# A nanobody against the DUF4279 domain-containing protein from Paenibacillus

Our target is the DUF4279 domain-containing protein from Paenibacillus.

The target sequence: MEKTSIIARFKIYADDFSIDDVSNVLQKDPSDFTIKGQQGKFTVAKETSWNIYTPMSESLDVNQQLGELLSILRPKKVQLLELKDKYQLNYLFSIIIKIKNNQTPAIYFEHDIIEFAHDIKAEFDIDLYVS

The starting nanobody: QVQLQESGGGLVQAGGSLRLSCAASGSNIRKYHVGWYRQAPGKQRELVAHSYSPDSITYADSVKGRFTISRDNAKNTVYLQMNSLKPEDTAVYYCNAFRVDGDDDLDMYWGQGTQVTVSS

Predicted starting complex, target first:
């Protein structure tokens, strides 16, 4: 199975905030989280974060993954804005791609994700792994 | 390094049931997103079911209400209970596990696949 794979992540982060409060307000448990100051293998965590991930896909179209995140997050827009004001949170959409056999996905952003990210002041990040 | 091994595939009549197992070794699968994928001949591999926790489960529309993903962390094993099987469920079924570590590195593994054949 030597196919390119795509995972999308939505990350909420700041210096300090309550993971449980975010989960309760959004009515969604995170896939994982970190606490600022938490010991890692080589470093101490520089920020607190709350993350959700899409399932892995081999579709070669990142908008499928972003659409899945949007379906989860769009109904929660008001809550995301409230939490951002409360904790001064940062929002990030990450696209994590493991490239195989030079099979590259189409990377482009459709209007709906651009509009939503703008409305909540989210940024985008793309992590490419070539192996 | 994690290794995944599927079992439980076979030939079954339409309307029947099968339970697939995916035994993990080399690491505790508790912290992994786990999923079942399937690939019919000449088609792209597609998601069937995905789970991180009991509160985070996703099914393909074509299998909702018929298939159930579960895991037993004590046995380090993922299951797919397949009920009301249809000929269009015929495929090789693959187990997948992934996590993103604290350095944002993707750690992902596949099983070898198990054949499911549903006859009409």

Every structure and every effect we discuss is predicted by computer, not measured.

## CDR3 and CDR2 around the target's Tyr53 and Ser31

We begin in the binder's CDR3 with tryptophan in place of Phe98, counting straight along each chain rather than by an antibody scheme. Set against the starting nanobody, this design is predicted to bind better.

Phenylalanine rests against the target's Ile7, Tyr53 and Met56, and tryptophan keeps the same company. With no new partner to credit, we can infer that the larger ring covers this hydrophobic patch more fully. Trp98 stays, and this design becomes the running best, on which we build.

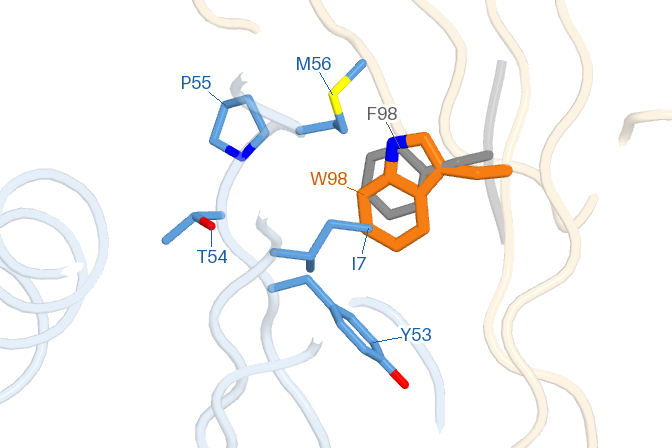
Tryptophan (orange) in place of the binder's Phe98 (gray), with target residues including Ile7, Tyr53 and Met56 in blue. Throughout, dashed lines are the polar contacts of just the one model drawn; the text goes by what most predictions agree on, which may be fewer bonds.

Now take asparagine in place of Ser56, in the binder's CDR2. Under this swap, the interface is expected to become weaker than in the running best.

Serine has no lasting contact with the target, while asparagine just grazes the target's Lys28, Asp29 and Pro30. Such faint contacts do not really explain the loss, but notice that coming closer to the target need not be a gain. We keep Ser56.

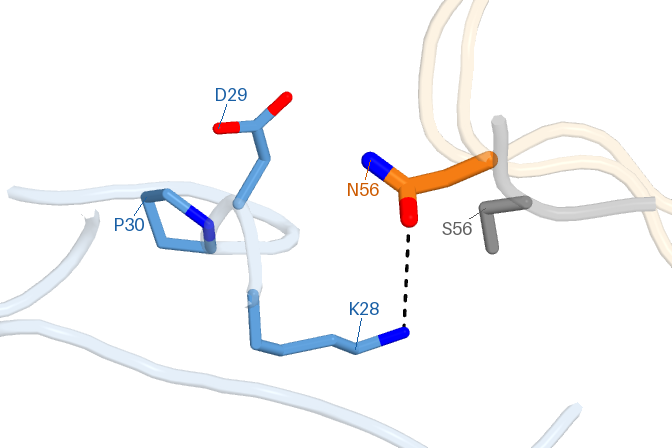
Asparagine in place of the binder's Ser56, near the target's Lys28, Asp29 and Pro30.

Also in CDR2, consider phenylalanine in place of Tyr52. Incorporating it leaves the predicted affinity about where it is.

Tyrosine leans on the target's Ser31 and hydrogen-bonds to its backbone. Phenylalanine, lacking the hydroxyl, gives up that bond but lies against the target's Tyr53, Thr54 and Pro55 as well as Ser31. Elsewhere, the binder's Asp104 picks up a salt bridge to the target's Lys11. The gains and the loss may simply cancel, and the running best keeps its tyrosine.

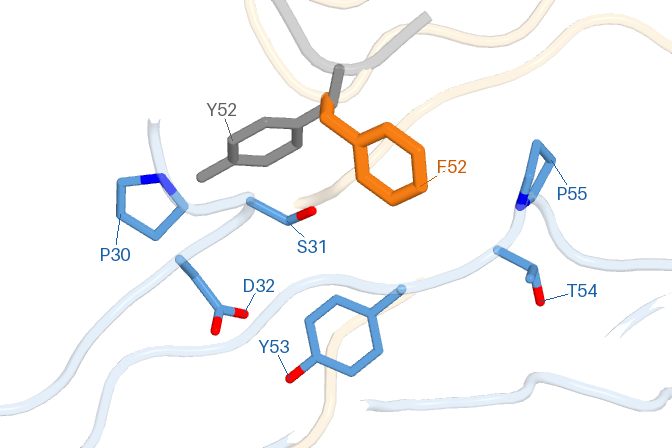
Phenylalanine in place of the binder's Tyr52, with the target's Ser31, Tyr53, Thr54 and Pro55.

The next design makes two CDR2 swaps, lysine in place of Tyr52 and glycine in place of Asp55. For this variant, predicted binding deteriorates sharply.

In the running best, Tyr52 holds the target's Ser31, while Asp55 sits near another negative charge, the target's Asp29. You might expect relief from removing that repulsion. But the variant cannot be placed on the target with confidence, so we have no new contacts to read. Losing the ring or loosening the loop with glycine could each be responsible. Neither swap is kept.

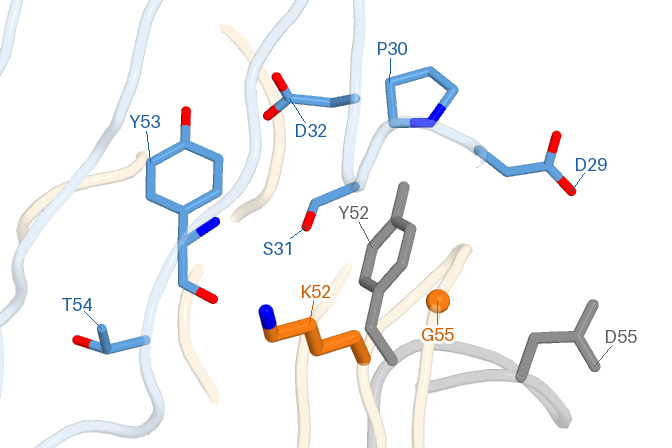
Lysine in place of the binder's Tyr52 and glycine in place of Asp55, laid onto the earlier design's pose beside the target's Asp29, Ser31 and Tyr53.

Now pair phenylalanine in place of Tyr52 with valine in place of Gly102, in CDR3. When both are applied, the modelled contact with the target strengthens.

Phe52 still touches the target's Ser31, without the hydrogen bond. Gly102 only brushes the target's Thr43, whereas valine has a side chain to lay against Gln38 and Gly40 in the same target loop. The binder's Leu106 also gains packing against the target's Tyr129. Since Phe52 alone makes little difference, valine is the likelier source of the gain, though we have not seen it without its partner. Both swaps join the running best.

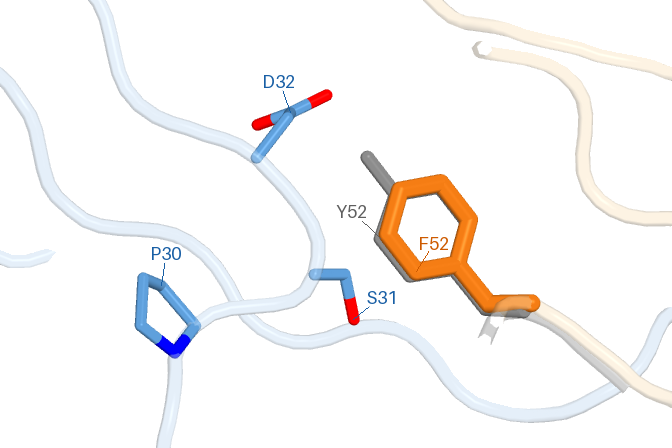
Phenylalanine in place of the binder's Tyr52, beside the target's Pro30, Ser31 and Asp32.

## The target's strands and the neighbouring loops

Further along CDR3, we come to tyrosine in place of Leu106. Compared with the running best, this design is computed to be worse.

Leucine nestles against the target's Ile96, Lys98 and Tyr129, with a backbone hydrogen bond to Tyr129. Tyrosine keeps Ile96 and Lys98, reaches the target's Ile7 and hydrogen-bonds to its Ser5, but it leaves Tyr129, and the backbone bond moves to Lys98. The binder's Asp101 also gains a hydrogen bond to the backbone of the target's Lys41. The new bonds apparently do not repay the shift away from Tyr129, so Leu106 stays.

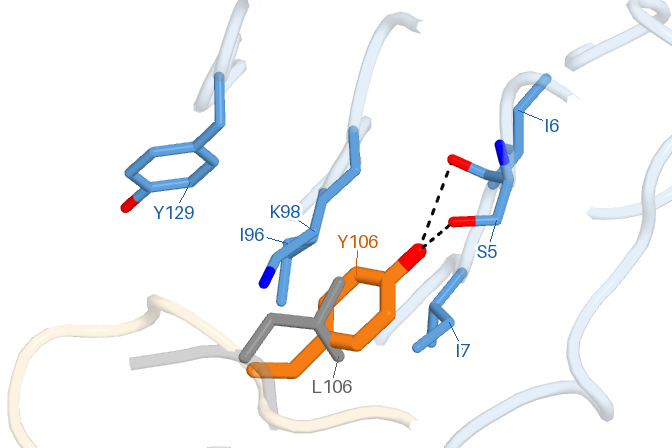
Tyrosine in place of the binder's Leu106, among the target's Ser5, Ile7, Ile96, Lys98 and Tyr129.

Over in CDR2, what about asparagine in place of His50? Under this swap, the predicted interface becomes neither clearly stronger nor clearly weaker.

Both side chains rest on the target's Pro55, which suggests that this contact does not need the histidine ring. The salt bridge from the binder's Asp104 to the target's Lys11 turns up again, once more in a design with no net gain. The running best retains His50.

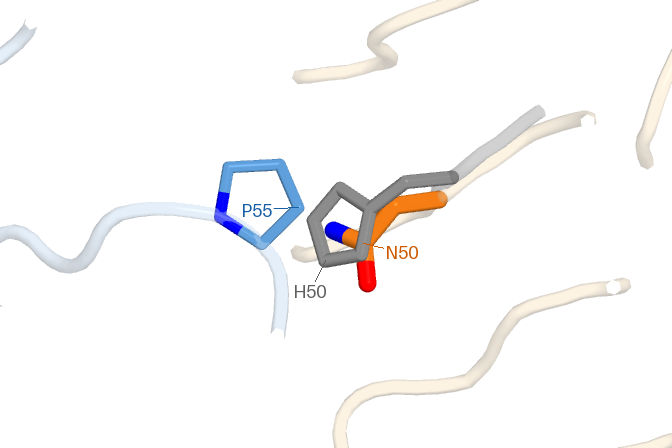
Asparagine in place of the binder's His50, next to the target's Pro55.

Next comes tryptophan in place of Asp104, in CDR3. Incorporating it is predicted to reduce affinity.

Aspartate has mixed surroundings: it forms a salt bridge with the target's Arg9 but lies close to the target's negatively charged Asp127. Tryptophan removes both charge interactions and lies along the target's Arg9 and Lys11, preserving a backbone hydrogen bond to its Tyr129. A reasonable reading is that the salt bridge is worth more than the added packing, even with a like charge nearby. We keep Asp104.

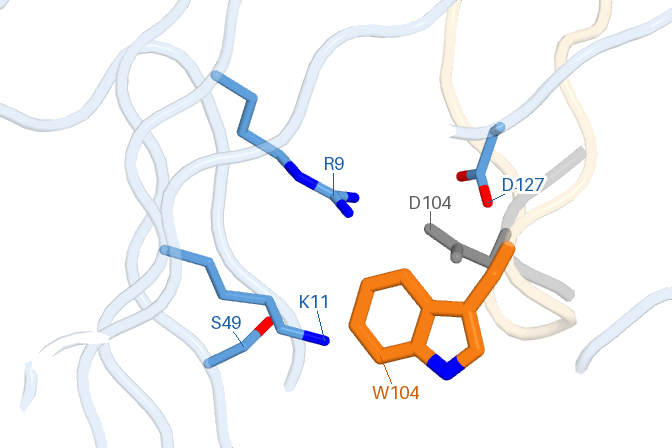
Tryptophan in place of the binder's Asp104, with the target's Arg9, Lys11 and Asp127.

Toward the end of CDR3, take valine in place of Met108. For this variant, binding is expected to deteriorate greatly.

Methionine spans the target's Ser5 and Met56, while the shorter, branched valine reaches only Met56. Its neighbours change too. The binder's Trp110 loses its packing against the target's Met56, and the binder's Leu106 loses its packing against the target's Tyr129 while gaining a backbone hydrogen bond to Lys98. So the long, flexible side chain may help seat this whole stretch. Met108 stays.

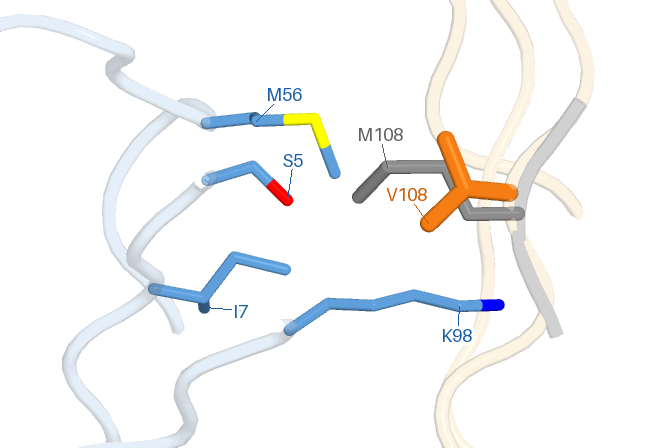
Valine in place of the binder's Met108, with the target's Ser5, Ile7, Met56 and Lys98.

Here are two CDR3 swaps together, isoleucine in place of Val102 and arginine in place of Leu106. When they are applied, the computed contact with the target weakens severely.

Isoleucine keeps the target's Gln38 and Gly40 and adds its Thr34 and Ala45. Arginine still touches the target's Ile96, makes a backbone hydrogen bond to Lys98 and forms a salt bridge with Asp127, but it gives up leucine's packing against Lys98 and its hold on Tyr129. Meanwhile the binder's Asp104 escapes the repulsion from Asp127, yet loses its bonds to the target's Arg9 and Tyr129. That disruption could explain the drop, though we cannot separate the two swaps. Neither is carried forward.

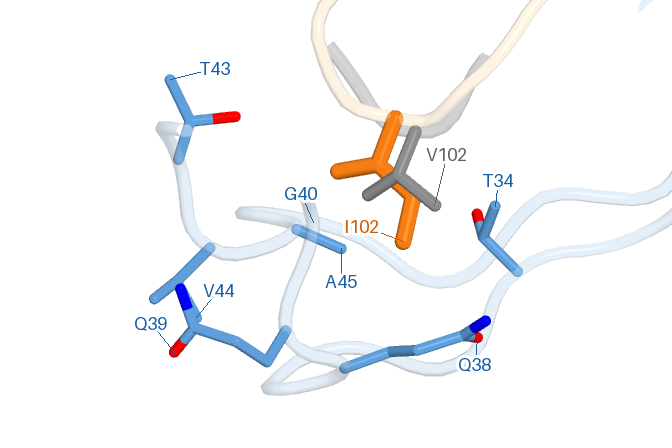
Isoleucine in place of the binder's Val102, with the target's Thr34, Gln38, Gly40 and Ala45.

Now consider glycine in place of Leu106, on its own. Next to the running best, this design is predicted to be far worse.

Leucine's packing against the target's Ile96, Lys98 and Tyr129 disappears, and the backbone hydrogen bond moves from Tyr129 to Lys98. The target's Lys41 gains a hydrogen bond from the binder's Asp101 to its backbone and a salt bridge with the binder's Asp107. These polar contacts seem a poor exchange for a well-fitted hydrophobic side chain, and we keep Leu106.

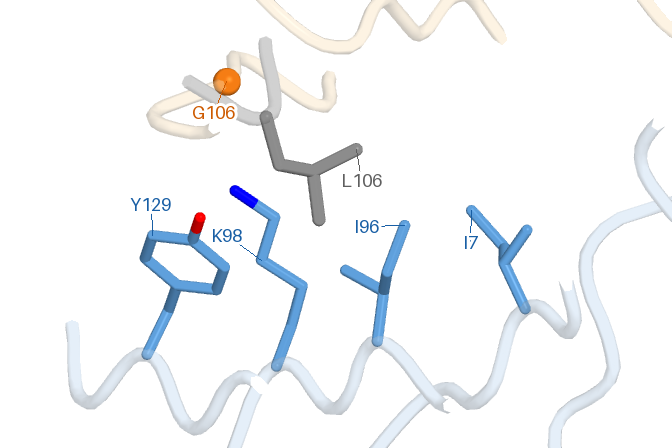
Glycine in place of the binder's Leu106, with the target's Ile7, Ile96, Lys98 and Tyr129.

## The surface from the target's Ser31 to Ile96

We return to CDR2 with glutamate in place of Phe52. Under this swap, the modelled interface becomes much weaker.

Glutamate keeps the contact with the target's Ser31, adds a hydrogen bond to it and forms a salt bridge with the target's Lys28. Farther off, the binder's Met108 loses touch with the target's Ser5. The local contacts alone do not explain so large a drop. Perhaps stripping water from a charge here costs more than the bonds return, which would also fit the earlier design containing Lys52 and the near equivalence of tyrosine and phenylalanine. Phe52 stays.

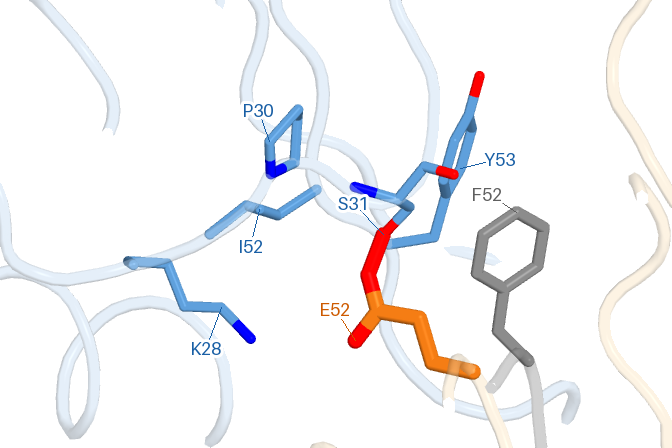
Glutamate in place of the binder's Phe52, with the target's Lys28, Ser31 and Tyr53.

In CDR3, take isoleucine in place of Val100. Incorporating it is expected to boost affinity.

Valine touches the target's Tyr53. Isoleucine, one carbon larger, keeps that contact and also reaches the target's Ile96. It plausibly fills a small hydrophobic space between the two, and Ile100 enters the running best.

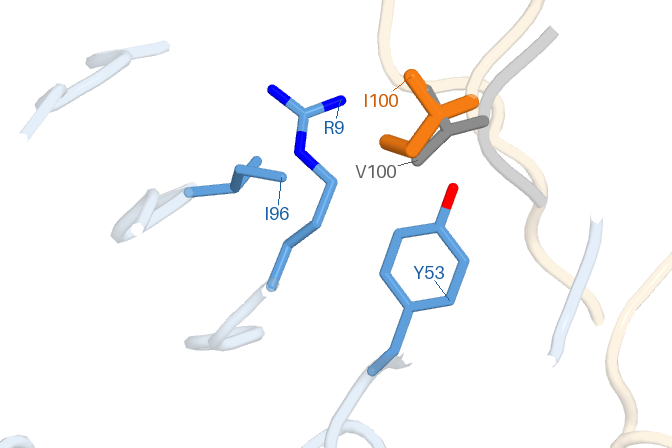
Isoleucine in place of the binder's Val100, with the target's Arg9, Tyr53 and Ile96.

The next design combines aspartate in place of Ile100 with phenylalanine in place of Leu106. For this variant, computed binding falls steeply.

Aspartate keeps the target's Tyr53, loses Ile96 and forms a salt bridge with Arg9, while the binder's Asp104 loses its own bridge to that arginine. Phenylalanine lies against the target's Ile7, Ile96 and Tyr129, without leucine's Lys98 contact or backbone bond to Tyr129.

Elsewhere, the binder's Asp103 settles against the target's Gly40 and Lys41, and its Asp55 approaches the like-charged target Asp29. The binder's His33 and Thr58 come away from the target's Tyr53 and Pro55, respectively. This suggests a broadly shifted fit, to which either swap could contribute. We keep neither.

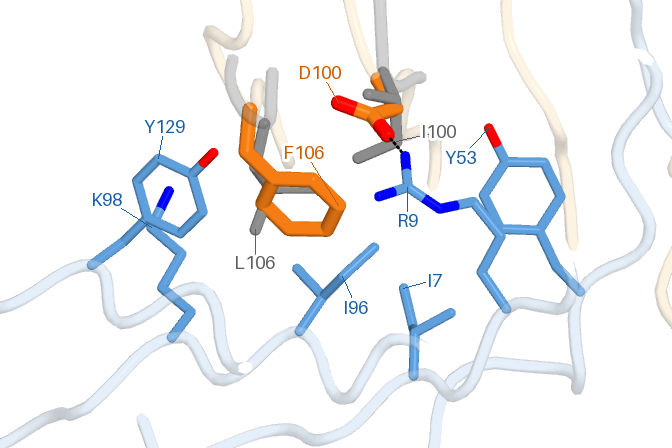
Aspartate in place of the binder's Ile100 and phenylalanine in place of Leu106, with the target's Ile7, Arg9, Tyr53, Ile96 and Tyr129.

Now take methionine in place of Ile100. When it is applied, predicted contact with the target holds roughly steady.

Methionine reaches the target's Tyr53 and Ile96, just as isoleucine does. What seems to count is a nonpolar side chain long enough to touch both, whether or not it branches. Ile100 remains.

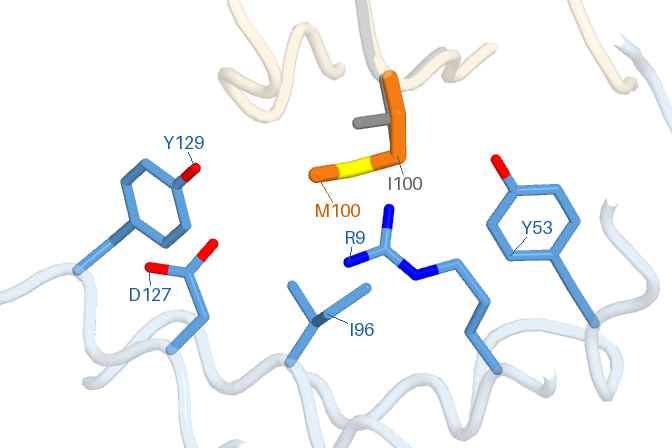
Methionine in place of the binder's Ile100, with target residues including Arg9, Tyr53 and Ile96.

## The interface as a whole

The best design overall carries phenylalanine in place of Tyr52, tryptophan in place of Phe98, isoleucine in place of Val100 and valine in place of Gly102. It is predicted to bind far better than the starting nanobody, and its interface is modelled with confidence.

Its sequence: QVQLQESGGGLVQAGGSLRLSCAASGSNIRKYHVGWYRQAPGKQRELVAHSFSPDSITYADSVKGRFTISRDNAKNTVYLQMNSLKPEDTAVYYCNAWRIDVDDDLDMYWGQGTQVTVSS

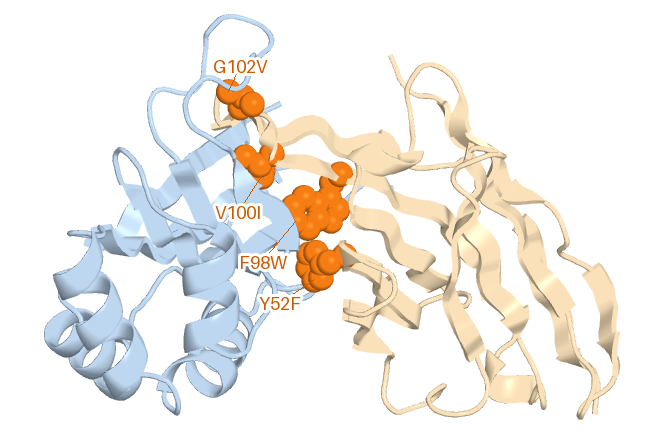
The whole final complex, with the target in pale blue, the binder in pale orange and the side chains that differ from the start as orange spheres.

So what does this target want? The predictions favor a CDR3 that lays well-fitted hydrophobic side chains across its strands. That means tryptophan at binder position 98 for the target's Ile7, Tyr53 and Met56, and isoleucine or methionine at 100 for its Tyr53 and Ile96. They favor leucine at 106, against the target's Ile96, Lys98 and Tyr129, and methionine at 108, reaching its Ser5. Valine at 102 probably helps against the target loop around Gly40, and aspartate at 104 pairs with the target's Arg9.

In CDR2, they favor an uncharged aromatic ring at 52 and accept histidine or asparagine at 50. The binder's His33 and Asp103 and its framework residues Tyr37, Arg45, Leu47 and Trp110 also meet the target, though no swap tests them.

The predictions argue against a charge at binder position 52, asparagine at 56, tryptophan at 104, tyrosine or glycine at 106 and valine at 108. Aspartate at 100 and arginine or phenylalanine at 106 are suspect too, although each appears only alongside another swap. Above all, they discourage giving up established hydrophobic packing for a new salt bridge or hydrogen bond.